# Editing an antibody Fv against a GntR-type helix-turn-helix protein

The starting design was an antibody Fv set against an HTH GntR-type domain-containing protein from Pseudomonadota. All structures and binding effects described here were predicted from modelled interfaces, not measured.

Target: MRNPQHALKIDIDRRQTLPIYLQICERFKAAIRAKHLKPGDRVPALRALATQLNTARGTVETAYDILVDEGYLQMRGAAGTFVSSSLPASVLNLAAPRVRECADVPRAEPALT

Starting design: VH: EVQLVESGGGLVQPGGSLRLSCAASEFIDGIQIESWVRQAPGKGLEWVSVILDDGEIYYADSVKGRFTISRDNSKNTLYLQMNSLRAEDTGVYYCARWVKPDKEYWGQGTLVTVSS VL: DIQMTQSPSSLSASVGDRVTITCQASQDISEFLNWYQQKPGKAPKLLIFDATSLHTGVPSRFSASGSGTDFTFTISSLQPEDIATYYCHQFRSYPLTFGQGTRLEIK

This is the structural model for those sequences.
């Protein structure tokens, strides 16, 4: 009844060459654009989602870090991780799919400015 | 509206045990964090324990090794097993569920008195 | 562990007065702080979430500000129904902690 995975239908395709963490980013962005995830909604903890997807916790963490950096998610300390209350303008305008925003921003090395 | 109802409080001697229950009156949609907070008579609020959506558990230092939090999702119920009770554990015990930044539920509290 | 220190511990004020309560965290907690009101015999009630945001249905005389380590809670014009104990609560990290509370009374 309180299954943490049921509020979010995320799948990944291991046959694709796109890295799994970028697929996770795209699925979250799609869910937000489709309003299946709304501002203020809690998303699964890293370990819960990693178990659901049968992938490494670090892979999910990398995806969440990208989504936080891009303004889709907010980490709120011990309360967990949530869909941002201030979504990016491109999401609010519902422009054509913006796969490049997630796929073009790998977590491996953040830009210093 | 959803109601959280605590039960299982009462009078117990030092060294005794109690099991608190917190049942929700209806299903609460969404991922939530479930916790216990206590308040000694005339004192402030003290966080006791939490169980997260992934099953990770945290305890206040004052109760580690003596208290065990658990839940039964089929009964929509949160539990606190309290062992080796001490006088300083006396107080009102509230359960809480935190769903969204601006959406949380609290029970009415159940009184635990640890006294000879 | 993060300690939350509230000031004052108790306060008497007259109806219509401006009331200010402060809360200081021992470490940076960003905006991960809530303010609660508790009346005798009742569960705590959320007034302010995420340091500054007013919960639905809370009167506009309540407000709060701050981030990092220093937080302020204000009642702009005290009303008789505001007699309660007020708590700040950090949720930056475990263990979660409350301030010791501020008991507010009418003179």
């Amino acid at each position: 009844m309180r299954n943490p995975q049921h509020a979010l239908k995320i799948d990944i395709d291991r046959r694709q060459t796109l890295p799994i963490y970028l697929q996770i980013c795209e699925r979250f962005k799609a869910a937000i654009r489709a309003k299946h995830l709304k501002p203020g909604d809690r998303v699964p903890a890293l370990r819960a989602l990693a178990t659901q997807l049968n992938t490494a916790r670090g892979t999910v963490e990398t995806a969440y870090d990208i989504l936080v950096d891009e303004g889709y998610l907010q980490m709120r300390g011990a309360a967990g991780t949530f869909v941002s209350s201030s979504l990016p303008a491109s999401v609010l305008n519902l422009a054509a799919p913006r796969v490049r925003e997630c796929a073009d921003v790998p977590r491996a090395e953040p830009a210093l400015t | 509206e959803v109601q959280l109802v605590e039960s299982g409080g009462g009078l117990v001697q030092p060294g005794g045990s109690l099991r608190l229950s917190c049942a929700a009156s209806e299903f609460i949609d969404g991922i939530q964090i479930e916790s216990w907070v206590r308040q000694a008579p005339g004192k402030g609020l003290e966080w006791v324990s939490v169980i997260l959506d992934d099953g990770e558990i945290y305890y206040a230092d004052s109760v580690k090794g003596r208290f065990t939090i658990s839940r039964d999702n089929s009964k929509n119920t949160l539990y606190l097993q309290m062992n080796s009770l001490r006088a300083e554990d006396t107080g009102v015990y509230y359960c809480a569920r935190w769903v969204k930044p601006d959406k949380e539920y609290w029970g009415q509290g159940t009184l635990v008195t640890v006294s000879s | 562990d993060i300690q939350m220190t509230q000031s004052p511990s108790s306060l008497s004020a007259s109806v219509g007065d401006r009331v200010t309560i402060t809360c200081q965290a021992s470490q940076d907690i960003s905006e991960f702080l809530n303010w609660y009101q508790q009346k005798p015999g009742k569960a705590p009630k959320l007034l302010i979430f995420d340091a500054t945001s007013l919960h639905t249905g809370v009167p506009s005389r309540f407000s709060a500000s701050g981030s990092g380590t220093d937080f302020t809670f204000t009642i702009s014009s005290l009303q008789p129904e505001d007699i309660a104990t007020y708590y700040c609560h950090q949720f930056r990290s475990y263990p979660l902690t409350f301030g010791q509370g501020t008991r507010l009374e009418i003179k």

Residues are numbered sequentially along each chain; HC and LC mark the binder's heavy and light chains.

HC Phe27 and Glu34 met the target's N-terminus, while HC Ile31 lay against target Arg42, Val43 and Pro44. Salt bridges joined HC Asp54 to target Arg47, HC Lys100 to target Asp41, and LC Asp50 to target Arg76. CDR-L3 hydrogen-bonded to the backbone of target Ala78.

## LC S93A

The calculation was indifferent to LC S93A, in CDR-L3, and the starting design remained the running best. Serine and alanine both only grazed target Ala78, so the hydroxyl probably contributed little. Elsewhere, HC Asn73 moved its hydrogen bond from target Arg2 to the Met1 backbone.

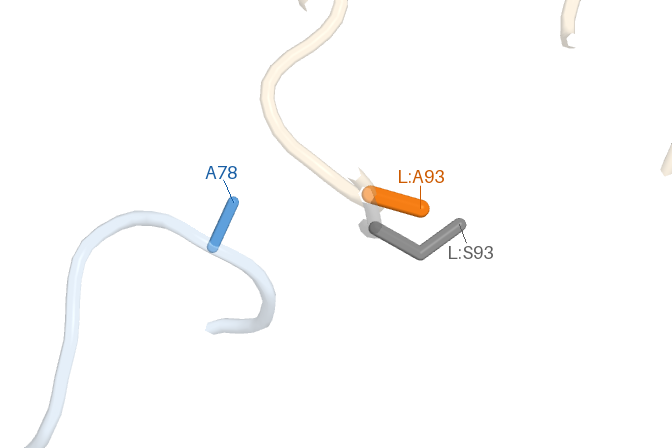
LC S93A beside target Ala78, with the old side chain gray, the new one orange and the target blue. Each close-up shows one of several predicted models, with close polar atoms joined by dashes; only those that persist from model to model count as bonds in the text.

## HC D29E/D53G and LC Y94R

HC D29E/D53G with LC Y94R was disfavored by the calculation and set aside. HC Asp29 in CDR-H1 had made no lasting contact, but HC Asp53 in CDR-H2 had hydrogen-bonded to the target's Ala45 backbone, and LC Tyr94 in CDR-L3 had packed against and bonded to target Ala78. The mutant could not be placed reliably; removing those polar anchors is a plausible cause.

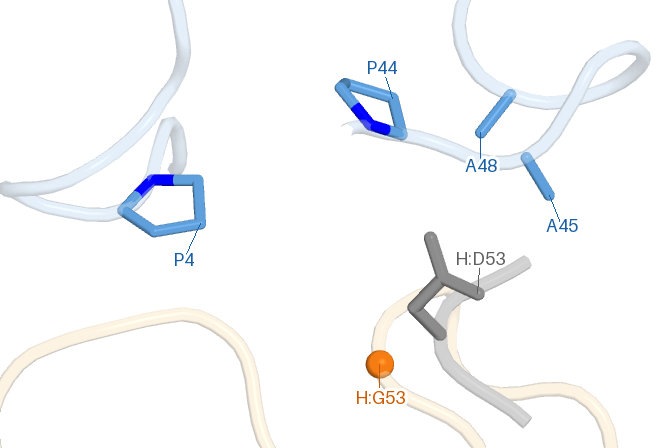
HC D53G with target Pro44, Ala45 and Ala48.

## LC F91T

LC F91T, in CDR-L3, was disfavored and dropped. The phenylalanine had rested against target Arg76 and Ala79 while its backbone bonded to Ala78. Threonine gave no dependable pose, suggesting that this version of the interface relied on the ring's packing.

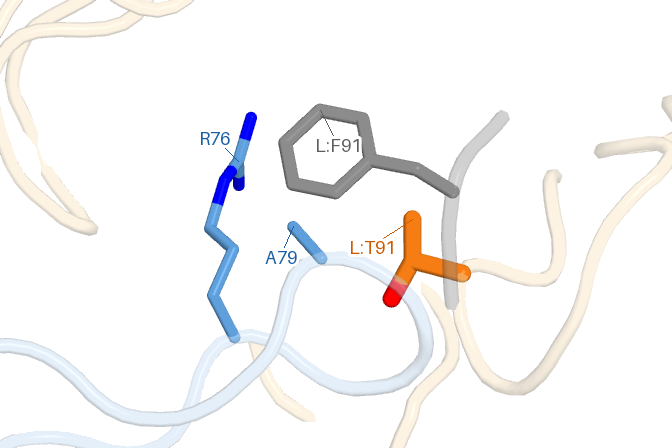
LC F91T with target Arg76 and Ala79.

## HC I31P/E34S and LC R92K

Combining HC I31P/E34S in CDR-H1 with LC R92K in CDR-L3 gave a disfavored mutant, which was not kept. HC Ile31 had covered target Pro4 and Arg42 through Pro44, HC Glu34 had paired with target Arg2, and LC Arg92 had made a backbone bond to target Ala78. Serine cannot maintain a salt bridge, but the pose was too uncertain to single out any edit.

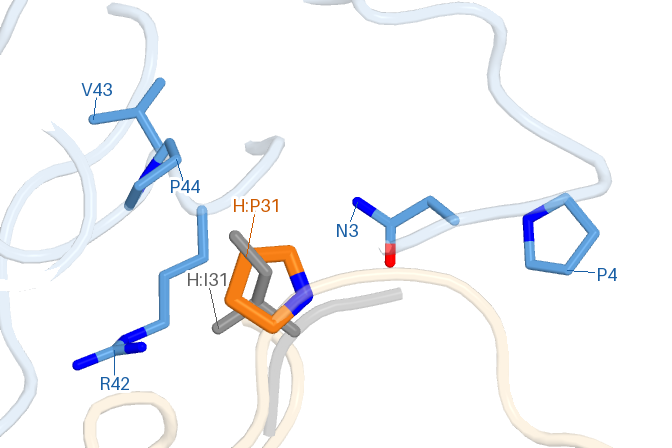
HC I31P with target Pro4, Arg42, Val43 and Pro44.

## HC L52W/P101I

HC L52W/P101I was disfavored, leaving the running best unchanged. HC Leu52 in CDR-H2 had no steady target contact, whereas HC Pro101 in CDR-H3 had lain against target Arg76 and Phe82. The bulky tryptophan may have disturbed its loop, though no clear pose emerged and the edits could not be separated.

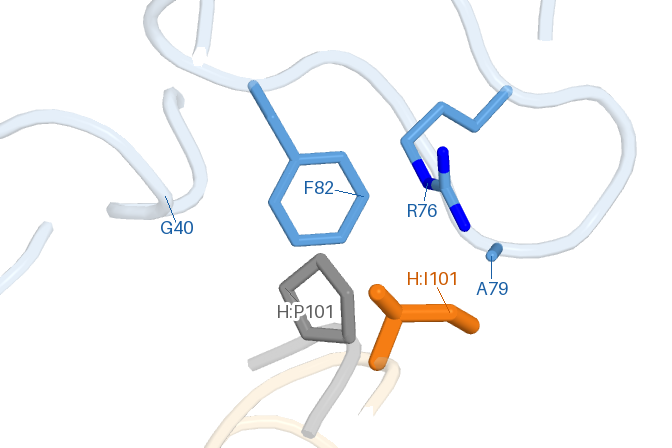
HC P101I with target Gly40, Arg76 and Phe82.

## HC W98A

HC W98A, in CDR-H3, was favored by the calculation and became the running best. Alanine kept the backbone hydrogen bond to target Arg42 but gave up tryptophan's packing against Ala79, and HC Asn73 lost its bond to target Arg2. These losses do not explain the gain; perhaps the smaller side chain relieved crowding.

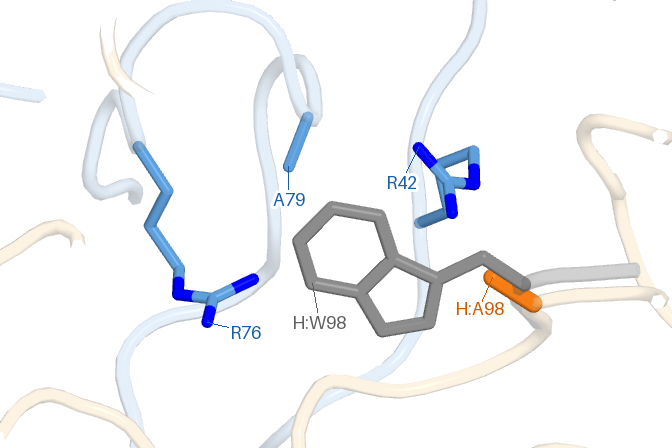
HC W98A with target Arg42, Arg76 and Ala79.

## HC E56K/P101W

HC E56K/P101W was strongly disfavored and discarded, with no reliable placement. HC Glu56 in CDR-H2 had brushed target Arg47, so lysine may have introduced repulsion. Tryptophan may also have been too large for the space HC Pro101 filled against target Gly40, Arg76 and Phe82.

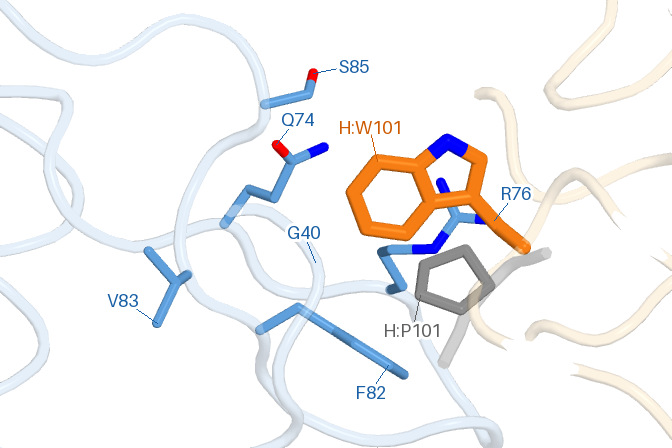
HC P101W with target Gly40, Gln74, Arg76 and Phe82.

## HC F27N/D53Y and LC F91Q

For HC F27N/D53Y with LC F91Q, the result was strongly unfavorable, and the running best stood. HC Phe27 in CDR-H1 had covered target Met1 through Asn3, HC Asp53 had bonded to target Ala45, and LC Phe91 had packed against target Arg76 and Ala79. The pose became uncertain, possibly because polar amides replaced the packing rings while a large ring replaced the compact aspartate.

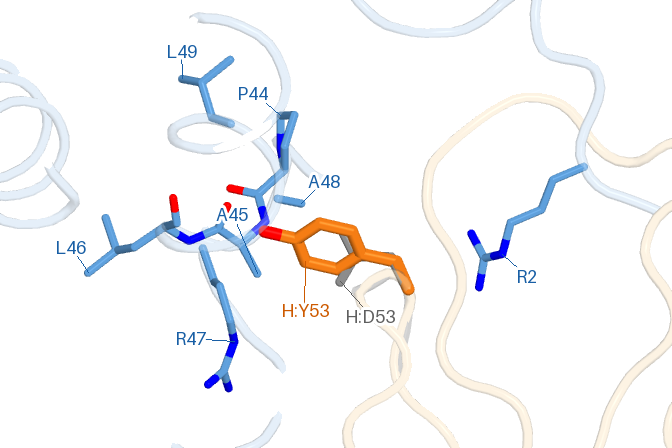
HC D53Y laid onto the earlier design's pose, with target Pro44, Ala45, Arg47 and Ala48.

## HC K100R

HC K100R, in CDR-H3, was favored and carried forward alongside HC W98A. Like lysine, arginine lay against target Gly40 and formed a salt bridge with Asp41, but it also hydrogen-bonded to the Pro39 backbone. Its broad guanidinium group probably helped by serving an acid and a backbone carbonyl together.

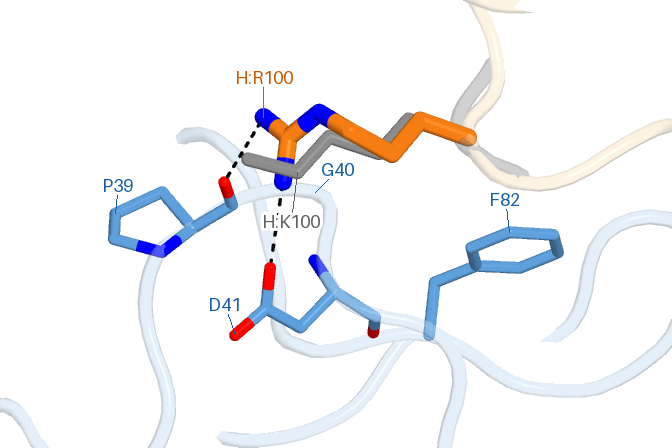
HC K100R with target Pro39, Gly40 and Asp41.

## HC F27R/I31E

HC F27R/I31E, both in CDR-H1, was strongly disfavored and not retained. HC Phe27 had touched target Met1, and HC Ile31 had packed along target Arg42 through Pro44. No trustworthy pose was found. Charged side chains may have been poor substitutes at these largely nonpolar contacts.

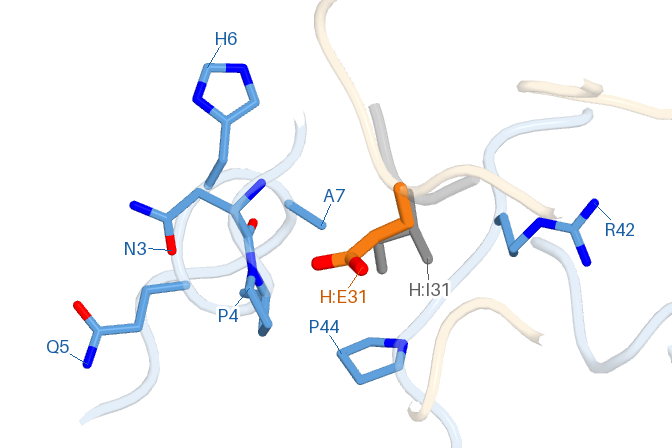
HC I31E laid onto the earlier design's pose, with target Pro4, Arg42 and Pro44.

## HC F27I/D54E

The pair HC F27I/D54E was disfavored and left behind. Isoleucine gave up the contact with target Met1 and only skimmed Asn3. In CDR-H2, glutamate still touched target Ala45 and Ala48 but lost the salt bridge and backbone bond to Arg47. HC Asp53 also lost its bond to target Ala45, although HC Asn73 regained Arg2. The longer acid may have fitted poorly despite its identical charge, but it was not tested alone.

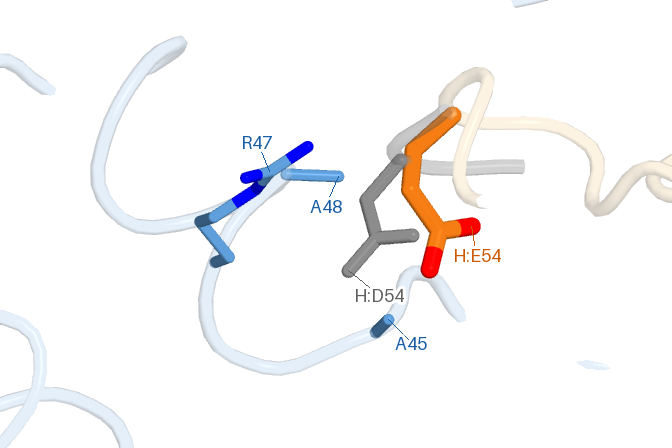
HC D54E with target Ala45, Arg47 and Ala48.

## HC I31L/I33V and LC L96Q

HC I31L/I33V with LC L96Q was strongly disfavored, so the running best held. In CDR-H1, HC Ile31 had lain along target Arg42 through Pro44, and HC Ile33 against target Arg42 and Ala79; LC Leu96 in CDR-L3 had only grazed target Ala78. The mutant lacked a dependable pose. Even modest shape changes may have upset the packing, as might the new polar glutamine.

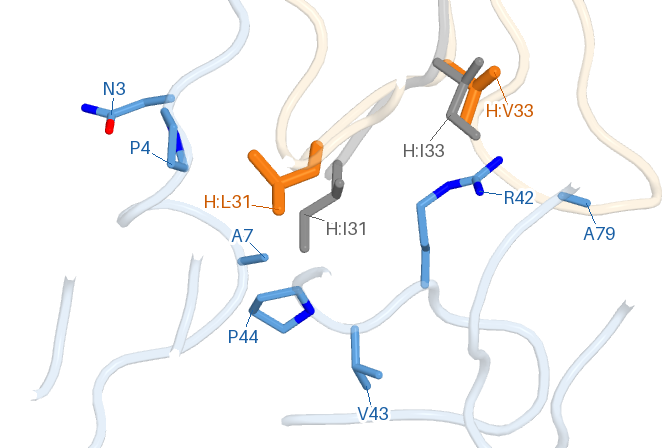
HC I31L/I33V laid onto the earlier design's pose, with target Arg42, Val43, Pro44 and Ala79.

## HC P101I and LC R92K

HC P101I with LC R92K was favored and became the running best. Isoleucine kept proline's packing against target Gly40, Arg76 and Phe82 and added a backbone hydrogen bond to Gly40, plausibly through the amide hydrogen that proline lacks. LC Lys92 preserved the backbone bond to target Ala78, while HC Ile31 lost its bond to target Arg42. Both edits had appeared in disfavored mutants, so their partners or the surrounding sequence evidently mattered.

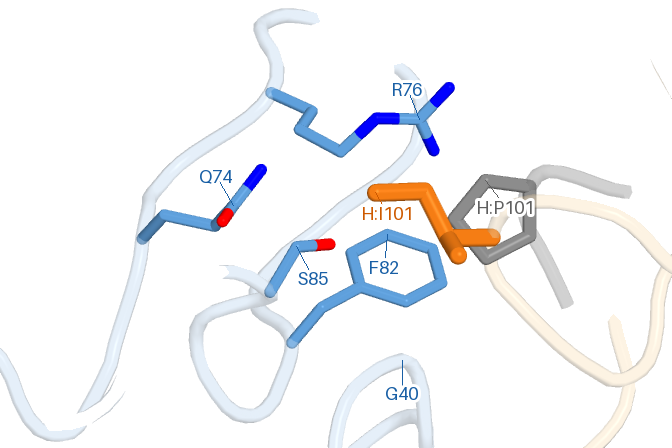
HC P101I with target Gly40, Arg76 and Phe82.

## HC I31P and LC E31D/F91T

HC I31P with LC E31D/F91T was favored, and all were carried forward. In CDR-L1, where LC Glu31 had made no steady contact, aspartate gained a salt bridge and a backbone bond to target Arg76. HC Pro31 retained packing on target Arg42 through Pro44 but lost Pro4. LC Thr91 kept only the backbone bond to target Ala78. Elsewhere, LC Asp50 gained packing against target Arg76, and HC Asp29 against target His6. Since LC F91T had been disfavored alone, the new hold on Arg76 may have compensated for the missing ring.

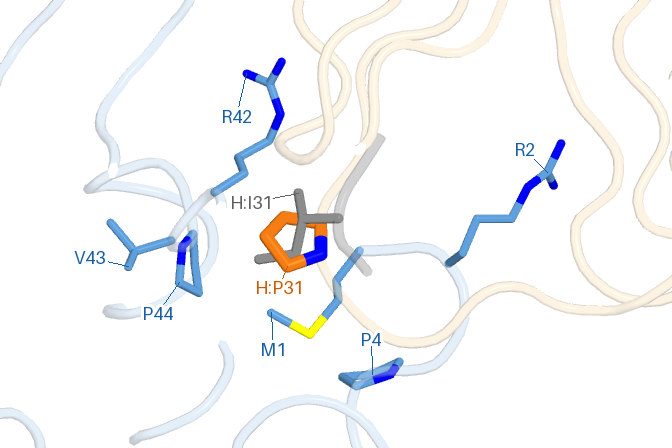
HC I31P with target Pro4, Arg42, Val43 and Pro44.

## HC D29F/I101P

HC D29F/I101P was strongly disfavored and rejected, with no clear pose. HC Asp29 had come to rest against target His6 and Ala7, where phenylalanine may have been too bulky. Restoring proline would also have removed the amide hydrogen thought to bond to target Gly40, although earlier designs had accommodated proline there.

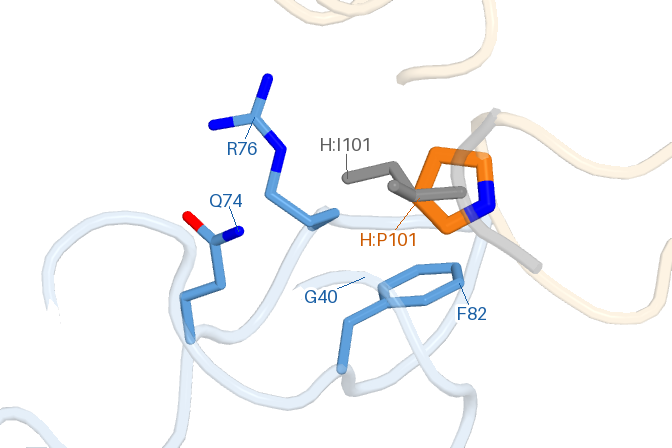
HC I101P laid onto the earlier design's pose, with target Gly40, Arg76 and Phe82.

## The resulting design

The overall best carried HC I31P/W98A/K100R/P101I and LC E31D/F91T/R92K. The calculation strongly favored it over the start and placed it confidently on the target.

Final design: VH: EVQLVESGGGLVQPGGSLRLSCAASEFIDGPQIESWVRQAPGKGLEWVSVILDDGEIYYADSVKGRFTISRDNSKNTLYLQMNSLRAEDTGVYYCARAVRIDKEYWGQGTLVTVSS VL: DIQMTQSPSSLSASVGDRVTITCQASQDISDFLNWYQQKPGKAPKLLIFDATSLHTGVPSRFSASGSGTDFTFTISSLQPEDIATYYCHQTKSYPLTFGQGTRLEIK

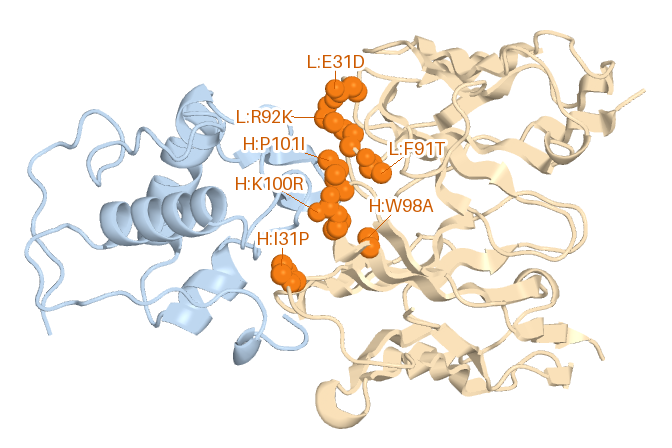
The whole final complex, with the target pale blue, the binder pale orange and side chains that differ from the start as orange spheres.

## What the predictions favor for this target

The predictions favor acids facing the target's arginines: HC Glu34 at Arg2, HC Asp54 at Arg47, and LC Asp31 and Asp50 at Arg76. Along the target's Pro39 to Arg42 loop, they favor arginine at HC 100 and a small residue at HC 98, the preferences best supported by single edits.

Nonpolar side chains of moderate size suit HC 31 and 33 near target Arg42, and HC 101 against target Phe82, where isoleucine also offers a backbone donor to Gly40. The target's backbone supplies further anchors, at Ala45 for HC Asp53 and at Ala78 for LC Tyr94 and the main chain of LC 91 and 92.

The calculations argue against removing the LC 91 ring without other support for target Arg76. More tentatively, because these edits came in groups, they discourage charge at HC 27 or 31, large rings at HC 29, 52, 53 or 101, and lengthening or replacing the CDR-H2 aspartates.